User: What surface does this antibody Fv cover on its target, a Clostridia CarD-like/TRCF RNAP-interacting domain-containing protein?

Target: MLMFQAGQKIVYPLHGAGYIEDIEGTENGEYYIIRIPSGNVRIRIPKAGAEKSGIRFPEEKVAVEETIVRVGKSKPVLTDNWNLRQKENLGRLKTGKLEQAAEVIKLLYEQEKKKKLSSVECRLLGMARQIVLSEIISVYEINNEKAEELLANWLES

Starting design: VH: QVQLVQSGAEVKKPGASVKVSCKGSGYTLTNDYIHWVRQAPGQRLEWIGEIYFPWGITRYNQKFKGRVTLTVDISASTAYMELSSLRSEDTAVYYCARYDLDENALDIWGQGTLVTVSS VL: DVVMTQSPLSLPVTPGEPASISCRSSQSILHDNGLSLLNWYLQKPGQSPQLLIYGVSNRASGVPDRFSGSGSGTDFTLKISRVEAEDVGVYYCMQDTYMPPTFGQGTKVEIK

Predicted starting complex, target first:
Amino acid sequence: MLMFQAGQKIVYPLHGAGYIEDIEGTENGEYYIIRIPSGNVRIRIPKAGAEKSGIRFPEEKVAVEETIVRVGKSKPVLTDNWNLRQKENLGRLKTGKLEQAAEVIKLLYEQEKKKKLSSVECRLLGMARQIVLSEIISVYEINNEKAEELLANWLES
Amino acid sequence: QVQLVQSGAEVKKPGASVKVSCKGSGYTLTNDYIHWVRQAPGQRLEWIGEIYFPWGITRYNQKFKGRVTLTVDISASTAYMELSSLRSEDTAVYYCARYDLDENALDIWGQGTLVTVSS
Amino acid sequence: DVVMTQSPLSLPVTPGEPASISCRSSQSILHDNGLSLLNWYLQKPGQSPQLLIYGVSNRASGVPDRFSGSGSGTDFTLKISRVEAEDVGVYYCMQDTYMPPTFGQGTKVEIK
Repeated sequence: MLMFQAGQKIVYPLHGAGYIEDIEGTENGEYYIIRIPSGNVRIRIPKAGAEKSGIRFPEEKVAVEETIVRVGKSKPVLTDNWNLRQKENLGRLKTGKLEQAAEVIKLLYEQEKKKKLSSVECRLLGMARQIVLSEIISVYEINNEKAEELLANWLES
Repeated sequence: QVQLVQSGAEVKKPGASVKVSCKGSGYTLTNDYIHWVRQAPGQRLEWIGEIYFPWGITRYNQKFKGRVTLTVDISASTAYMELSSLRSEDTAVYYCARYDLDENALDIWGQGTLVTVSS
Repeated sequence: DVVMTQSPLSLPVTPGEPASISCRSSQSILHDNGLSLLNWYLQKPGQSPQLLIYGVSNRASGVPDRFSGSGSGTDFTLKISRVEAEDVGVYYCMQDTYMPPTFGQGTKVEIK
């Protein structure tokens, strides 16, 4: 059973990196109060349900770089079926895993080289980028501009 | 069972601001885009903007850029739309709606909030 | 912005008869990737809009099979095979292939 403490950095699937701001006690049990600094989002969830939500610790610095560099070197095969691509990419983001979100970025960048992205693809790319950038920012303790530089360099390598 | 419940009607003077709330009932807003759409009397529906609940990522219709701010409070399962520098032509019913990522459509709509701007 | 134009704007019908509503876009909303996001909504009197058809031709949950959508590129159609009294209201098409999403003017369906 995962147990988080106040102040602890976490990653919340689809929400991205944040931290446990507080632990709130109530008659119905304890709740985690989670802050996602990007967008200043505040989430309250039952402590008992935290594992089902897919909340995890951030990756180590070395693992973050290695993962994104590996994804950058990959050569994804783009299917012609729009509905299948959409379902696959959304599924990748729902896993809450860094490699999966980075793969969405790579796939959509490769698509963008061929054709202008649709509104749906732009939304998915934005989600994937925020998930990955938030973890880079959290792990490296840097600003958004520097995180953008790292992401671009690693995906190009 | 599953609904979006909006705050009540507002009457405002020109130059004021209004903040409309949109709360999930029967489910918790998570991993959702919430869109805001308005309908002035006798007019077509007009898209105002969208916000992605997990991250507060926003996109705005250029027509409203600079006057509209979309925000979220995940713990309250509530989205907000604030429109500033109100004009008489901002009189409309304002709707929030959930965007279903699988259907790519607005599948659940709030009941609407009438905002009347008059001197 | 993509301009959506509906025809007719007013459609009086007799219950039991078919109805057809046209929606045209100012540019193709068929994306090069194959995506075409054309949705149809019904706003019944005194109510908020409700989703009828998504992705050109897919009926939303609970929508009767008398409703069907078709079309491609710039030309789209909503058909009601037999209009019922509960079908009165204003029908809107909406494109979301390209930002910003845009709606048609609406087609008011009413009983003669």

Model: It covers a mostly helical surface around Trp82, Arg123 and Met127, plus loops carrying His15 and Ser119. All structures and binding outcomes here come from computation rather than measurement. Binder residues are marked VH or VL, and unmarked residues are the target's. Numbering is sequential along each chain, and the baseline is the best design so far.

User: The first step pairs VH p.Trp55Asn with VL p.Leu35Tyr. The tryptophan hydrogen-bonds to the Leu14 and His15 backbones, and the leucine touches Trp82 and Val120. Does this reduce affinity?

Model: No, predicted affinity rises sharply, making this the baseline. VH Asn55 touches His15 and Gln130, VL Tyr35 meets Trp82, and the VH Pro54 backbone gains a hydrogen bond to His15. A smaller residue may let CDR-H2 settle, but neither change is isolated.

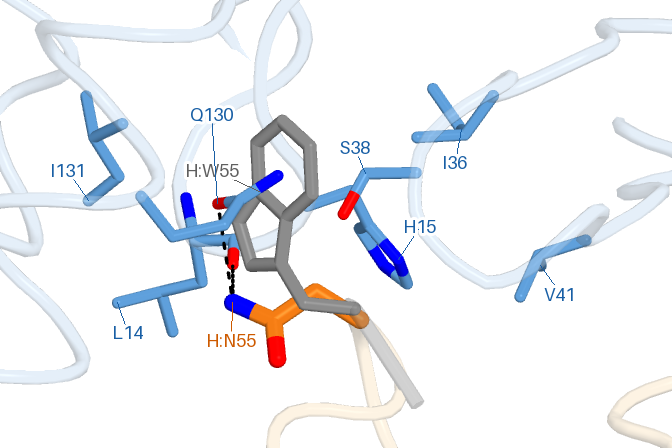
VH p.Trp55Asn near Leu14, His15 and Gln130, with the old side chain gray, the new orange and target residues blue. Here and below, any dashes link polar atoms that lie close in one sampled model; the description keeps to bonds found in a majority of the models.

User: Next come VH p.Tyr33Thr and p.Pro54His, with VL p.Tyr35Met and p.Thr97Ser. The old residues contact Arg123 and Met127, His15, Trp82, and Ser119, respectively. Is binding preserved?

Model: No, predicted binding is greatly reduced. No reliable pose emerges, so the new contacts are unknown. Losing the aromatic ring at VH 33 is one possible cause.

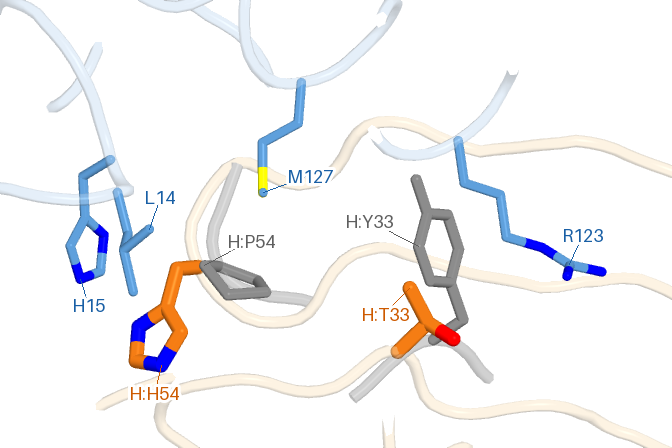
VH p.Pro54His and p.Tyr33Thr with Leu14, His15, Arg123 and Met127.

User: Take VH p.Tyr33Ser, p.Asn55Asp and p.Tyr99Phe, with VL p.Tyr35Leu. Both VH tyrosines hydrogen-bond to Arg123, the asparagine touches His15 and Gln130, and the VL tyrosine meets Trp82. Can this variant out-bind the baseline?

Model: No, it is predicted to fall far short, again without a dependable pose. Both setbacks remove the rings at VH 33 and VL 35, though the other changes may contribute.

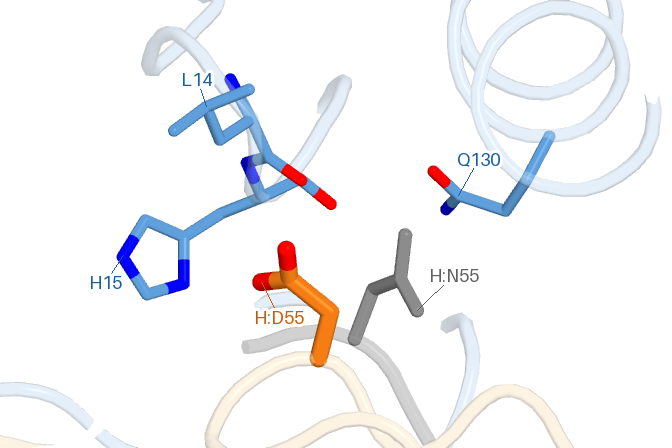
VH p.Asn55Asp, laid onto the earlier design's pose, near Leu14, His15 and Gln130.

User: In CDR-H3, VH p.Leu101Phe replaces a leucine resting against Leu90. Characterise its effect on binding.

Model: Favourable: modelled binding improves greatly, and this becomes the baseline. The ring keeps Leu90 and also reaches Leu124 and Met127, probably filling a hydrophobic hollow that leucine leaves partly empty.

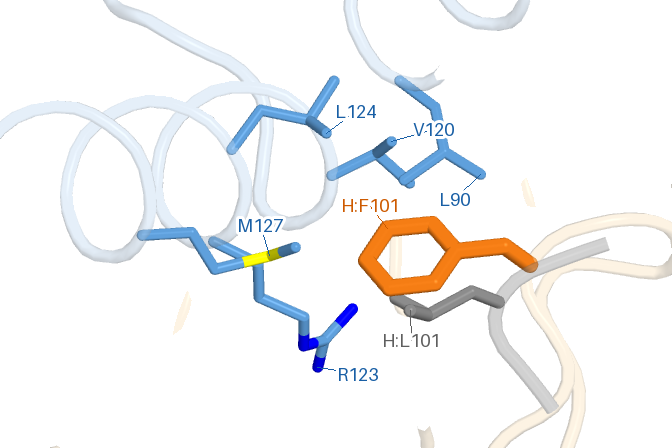
VH p.Leu101Phe among Leu90, Leu124 and Met127.

User: Consider VH p.Tyr33Phe, p.Ile57Pro and p.Tyr99Arg, with VL p.Asn33Asp. The tyrosines hold Arg123, the isoleucine grazes Gly126 and Gln130, and the asparagine hydrogen-bonds to Arg85, Lys115 and Glu121. If these changes were made, would binding suffer?

Model: Yes, binding is expected to suffer. VH Phe33 keeps touching Arg123 and Met127, and VH Pro57 meets Gln130. VH Arg99 sits beside Arg123, while VL Asp33 forms salt bridges with Arg85 and Lys115 but approaches Glu121. Like-charge repulsion may outweigh those bridges.

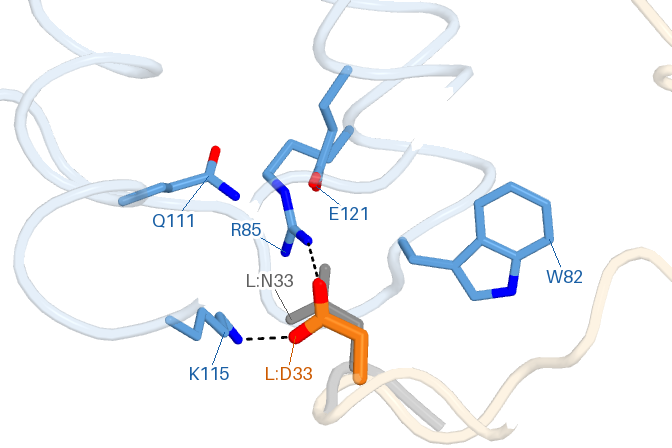
VL p.Asn33Asp near Arg85, Lys115 and Glu121.

User: VH p.Pro54Ala and p.Asn104Phe replace a proline against Leu14 and His15 and an asparagine against Val120. Does this step reduce affinity?

Model: No, computed affinity seems steady, and the baseline stays. Alanine keeps the proline's contacts, while phenylalanine adds Trp82, Asn83 and Gln86. The contacts don't explain why that brings no gain.

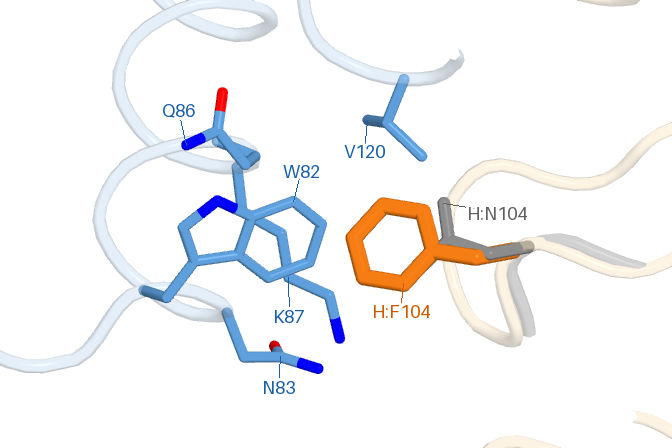
VH p.Asn104Phe beside Trp82, Asn83, Gln86 and Val120.

User: VH p.Tyr99Phe and VL p.Asn33Thr replace the tyrosine hydrogen-bonded to Arg123 and the asparagine bonded to Arg85, Lys115 and Glu121. Is binding preserved?

Model: Yes, it is essentially preserved in the prediction, leaving the baseline unchanged. VH Phe99 still lies against Arg123, and VL Thr33 touches Trp82. The lost hydrogen bonds may be worth little because water can replace them.

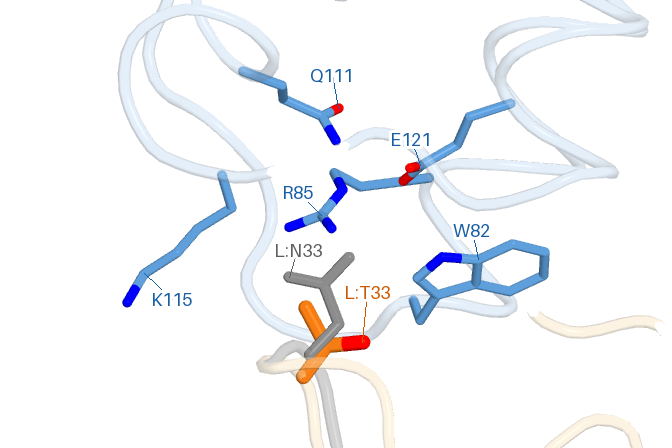
VL p.Asn33Thr with Trp82, Arg85, Lys115 and Glu121.

User: Now take VH p.Tyr33Phe and p.Pro54Ala, with VL p.Asn33Gly and p.Met99Leu. The tyrosine contacts Arg123 and Met127; the proline, Leu14 and His15; the asparagine, Arg85, Lys115 and Glu121; and the methionine, Ser119 and Arg123. Can this variant out-bind the baseline?

Model: Yes, it is predicted to, and all four changes carry forward. VH Phe33 and VH Ala54 keep their neighbours, although the ring's hydrogen bond disappears. VL Leu99 touches Ser119 and Cys122. VL Gly33 makes no lasting contact, but VL His31 now hydrogen-bonds to Glu121. Glycine may let CDR-L1 readjust, though no single change can take the credit.

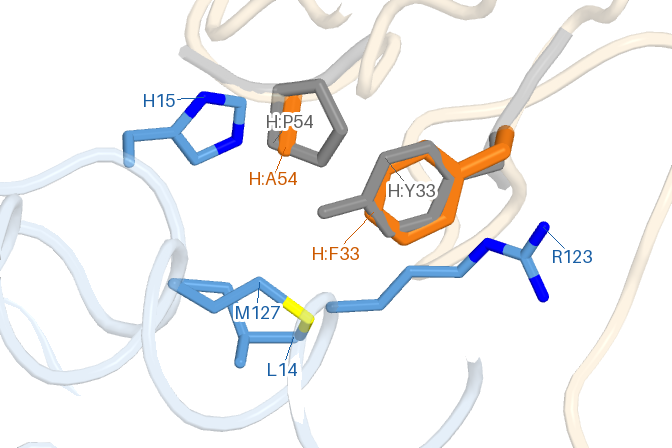
VH p.Pro54Ala and p.Tyr33Phe with Leu14, His15, Arg123 and Met127.

User: VL p.Leu37Asn and p.Leu99Thr replace one leucine touching Trp82 and another touching Ser119 and Cys122. Characterise their effect on binding.

Model: Neutral: modelled binding is about the same, so the baseline stands. VL Asn37 loses Trp82, while VL Thr99 hydrogen-bonds to Ser119. Polar bonding may offset the lost packing, or neither may matter much.

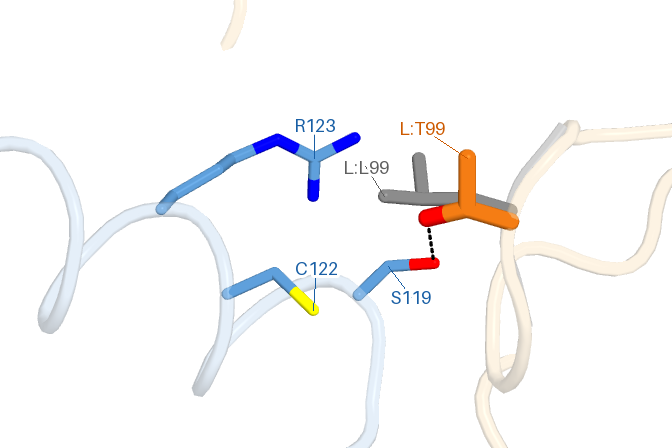
VL p.Leu99Thr near Ser119, Cys122 and Arg123.

User: VH p.Phe33Asn replaces the ring against Arg123 and Met127, and VL p.Gly33Leu a glycine with no stable contact. If both were made, would binding suffer?

Model: Yes, predicted binding would suffer badly. VL Leu33 reaches Trp82 and Arg85, but VH Asn33 only brushes Arg123, and VH Phe101 loses Leu124 and Met127. The VH 33 ring may support the whole hydrophobic centre, although the leucine could share the blame.

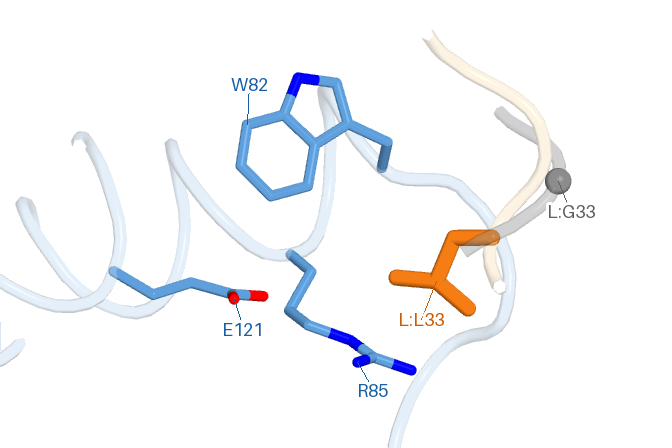
VL p.Gly33Leu beside Trp82, Arg85 and Glu121.

User: This step combines VH p.Arg59Ile with VL p.Gly33Tyr, p.Thr97Leu and p.Tyr98Glu. The arginine hydrogen-bonds to the Cys122 backbone, the glycine has no partner, the threonine pairs backbones with Ser119, and the tyrosine touches Lys116 and Ser118. Does it reduce affinity?

Model: Yes, computed affinity drops steeply. VL Tyr33 reaches Trp82, VL Leu97 keeps the backbone pairing, and VL Glu98 forms a salt bridge with Lys116. However, VH Ile59 only skims Cys122, and CDR-H3 loses its hydrogen bonds to Gln86. Those losses may outweigh the gains.

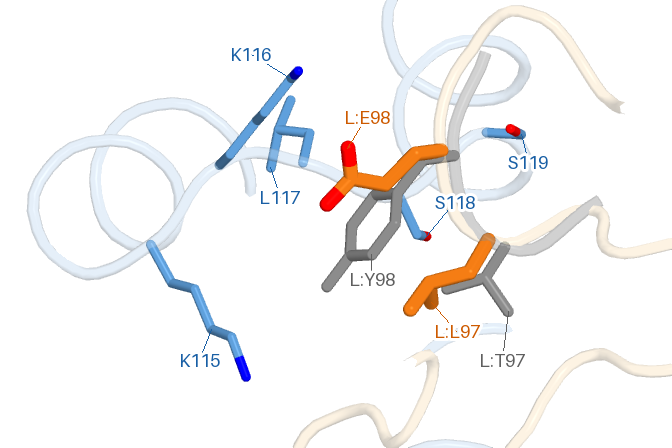
VL p.Tyr98Glu and p.Thr97Leu along Lys116, Ser118 and Ser119.

User: In CDR-L1, VL p.Leu37Val shortens a side chain touching Trp82. Is binding preserved?

Model: Yes, predicted binding is essentially preserved, and the baseline remains. Valine makes no persistent contact, which suggests, as asparagine does here, that this position contributes little.

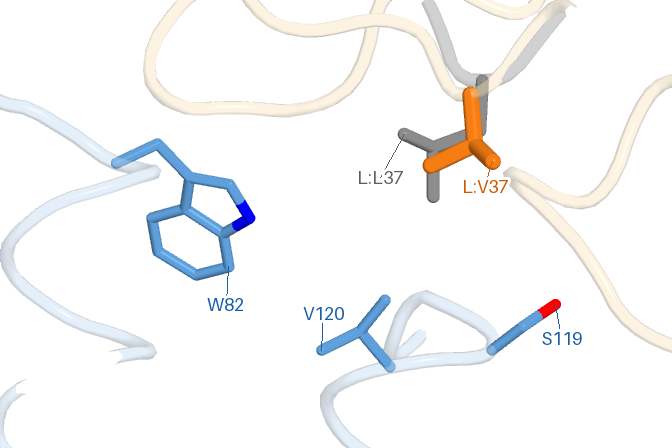
VL p.Leu37Val with Trp82, Ser119 and Val120.

User: VH p.Asn104Phe, now alone, replaces an asparagine that hydrogen-bonds to Gln86 and touches Val120. Can it out-bind the baseline?

Model: No, it ties in the prediction and is not kept. The ring spreads over Trp82, Asn83, Gln86, Lys87 and Val120, but both VH 104 and the VH Phe101 backbone lose hydrogen bonds to Gln86. The trade may be roughly even.

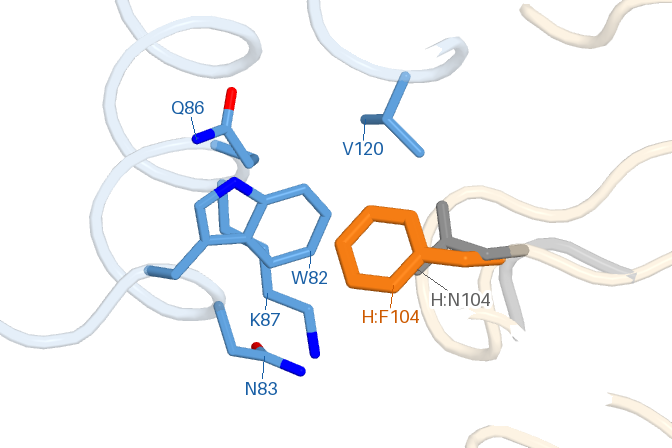
VH p.Asn104Phe among Trp82, Gln86, Lys87 and Val120.

User: Consider VH p.Tyr52Phe and p.Phe101Ser, with VL p.Asp32Glu and p.Leu99Lys. The tyrosine contacts Met127; the phenylalanine, Leu90, Val120, Leu124 and Met127; the aspartate, Arg85; and the leucine, Ser119 and Cys122. Characterise the effect on binding.

Model: Unfavourable: modelled binding suffers greatly. VH Phe52 keeps Met127, VL Glu32 pairs with Lys115, and VL Lys99 still contacts Ser119 and Cys122. VH Ser101 holds nothing steadily, so emptying the hydrophobic hollow is the likeliest cause, though it is not isolated.

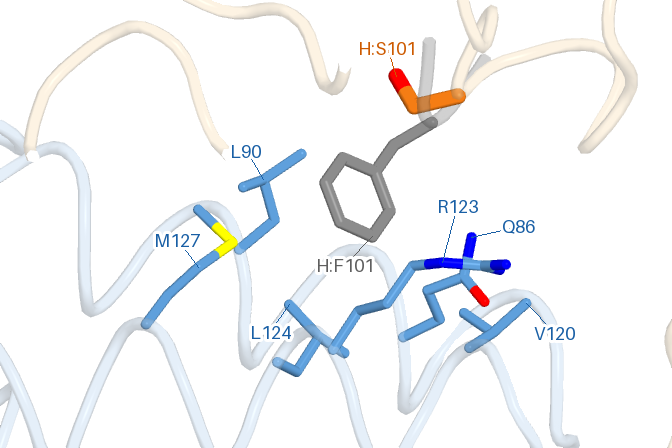
VH p.Phe101Ser near Leu90, Val120, Leu124 and Met127.

User: VH p.Phe101Tyr alters the ring in that hollow, and VL p.Thr97Ile the residue pairing backbones with Ser119. If both were made, would binding suffer?

Model: Yes, binding is expected to suffer severely. VL Ile97 keeps the pairing, but VH Tyr101 retains only Leu90. Burying a hydroxyl among nonpolar side chains is probably costly, although the isoleucine may contribute.

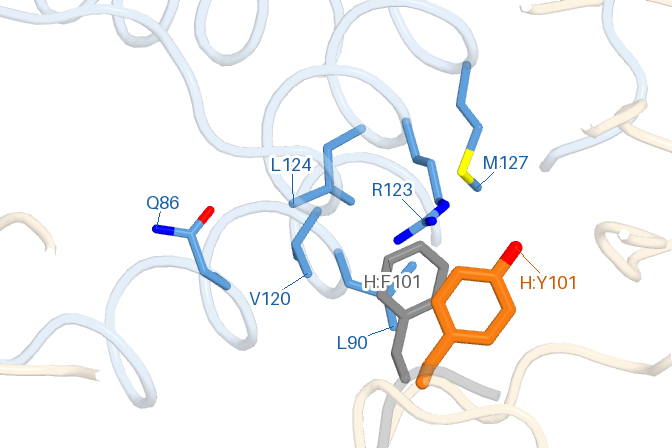
VH p.Phe101Tyr near Leu90, Val120, Leu124 and Met127.

User: Which design is best overall?

Model: It carries VH p.Tyr33Phe, p.Pro54Ala, p.Trp55Asn and p.Leu101Phe, with VL p.Asn33Gly, p.Leu35Tyr and p.Met99Leu. It is predicted to bind far better than the start, with a confidently modelled interface.

Final design: VH: QVQLVQSGAEVKKPGASVKVSCKGSGYTLTNDFIHWVRQAPGQRLEWIGEIYFANGITRYNQKFKGRVTLTVDISASTAYMELSSLRSEDTAVYYCARYDFDENALDIWGQGTLVTVSS VL: DVVMTQSPLSLPVTPGEPASISCRSSQSILHDGGYSLLNWYLQKPGQSPQLLIYGVSNRASGVPDRFSGSGSGTDFTLKISRVEAEDVGVYYCMQDTYLPPTFGQGTKVEIK

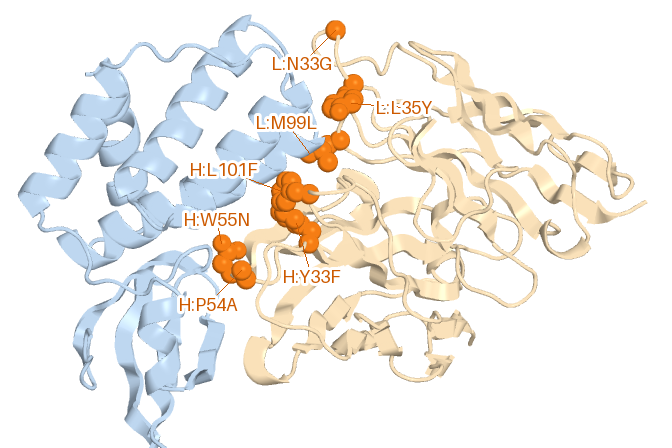
The final complex, with the target pale blue, the binder pale orange and side chains that differ from the start as orange spheres.

User: What does this target want from a binder?

Model: The predictions favour an aromatic centre: phenylalanine at VH 101 against Leu90, Val120, Leu124 and Met127, and phenylalanine or tyrosine at VH 33 and VH 99 against Arg123. VH Glu50 and VL Asp96 form salt bridges with that arginine, though neither is varied.

Around this centre, the favoured design has compact residues at VH 54 and VH 55 near His15, tyrosine at VL 35 against Trp82, glycine at VL 33, and CDR-L3 backbone bonds to Ser119. These preferences rest on combined changes. VL 37 and VH 104 tolerate substitution without gain.

The predictions argue against small polar residues at VH 33, serine or tyrosine at VH 101, and positive charge at VH 99, again from combined changes. Extra contacts at the edge do not appear to make up for a disturbed centre.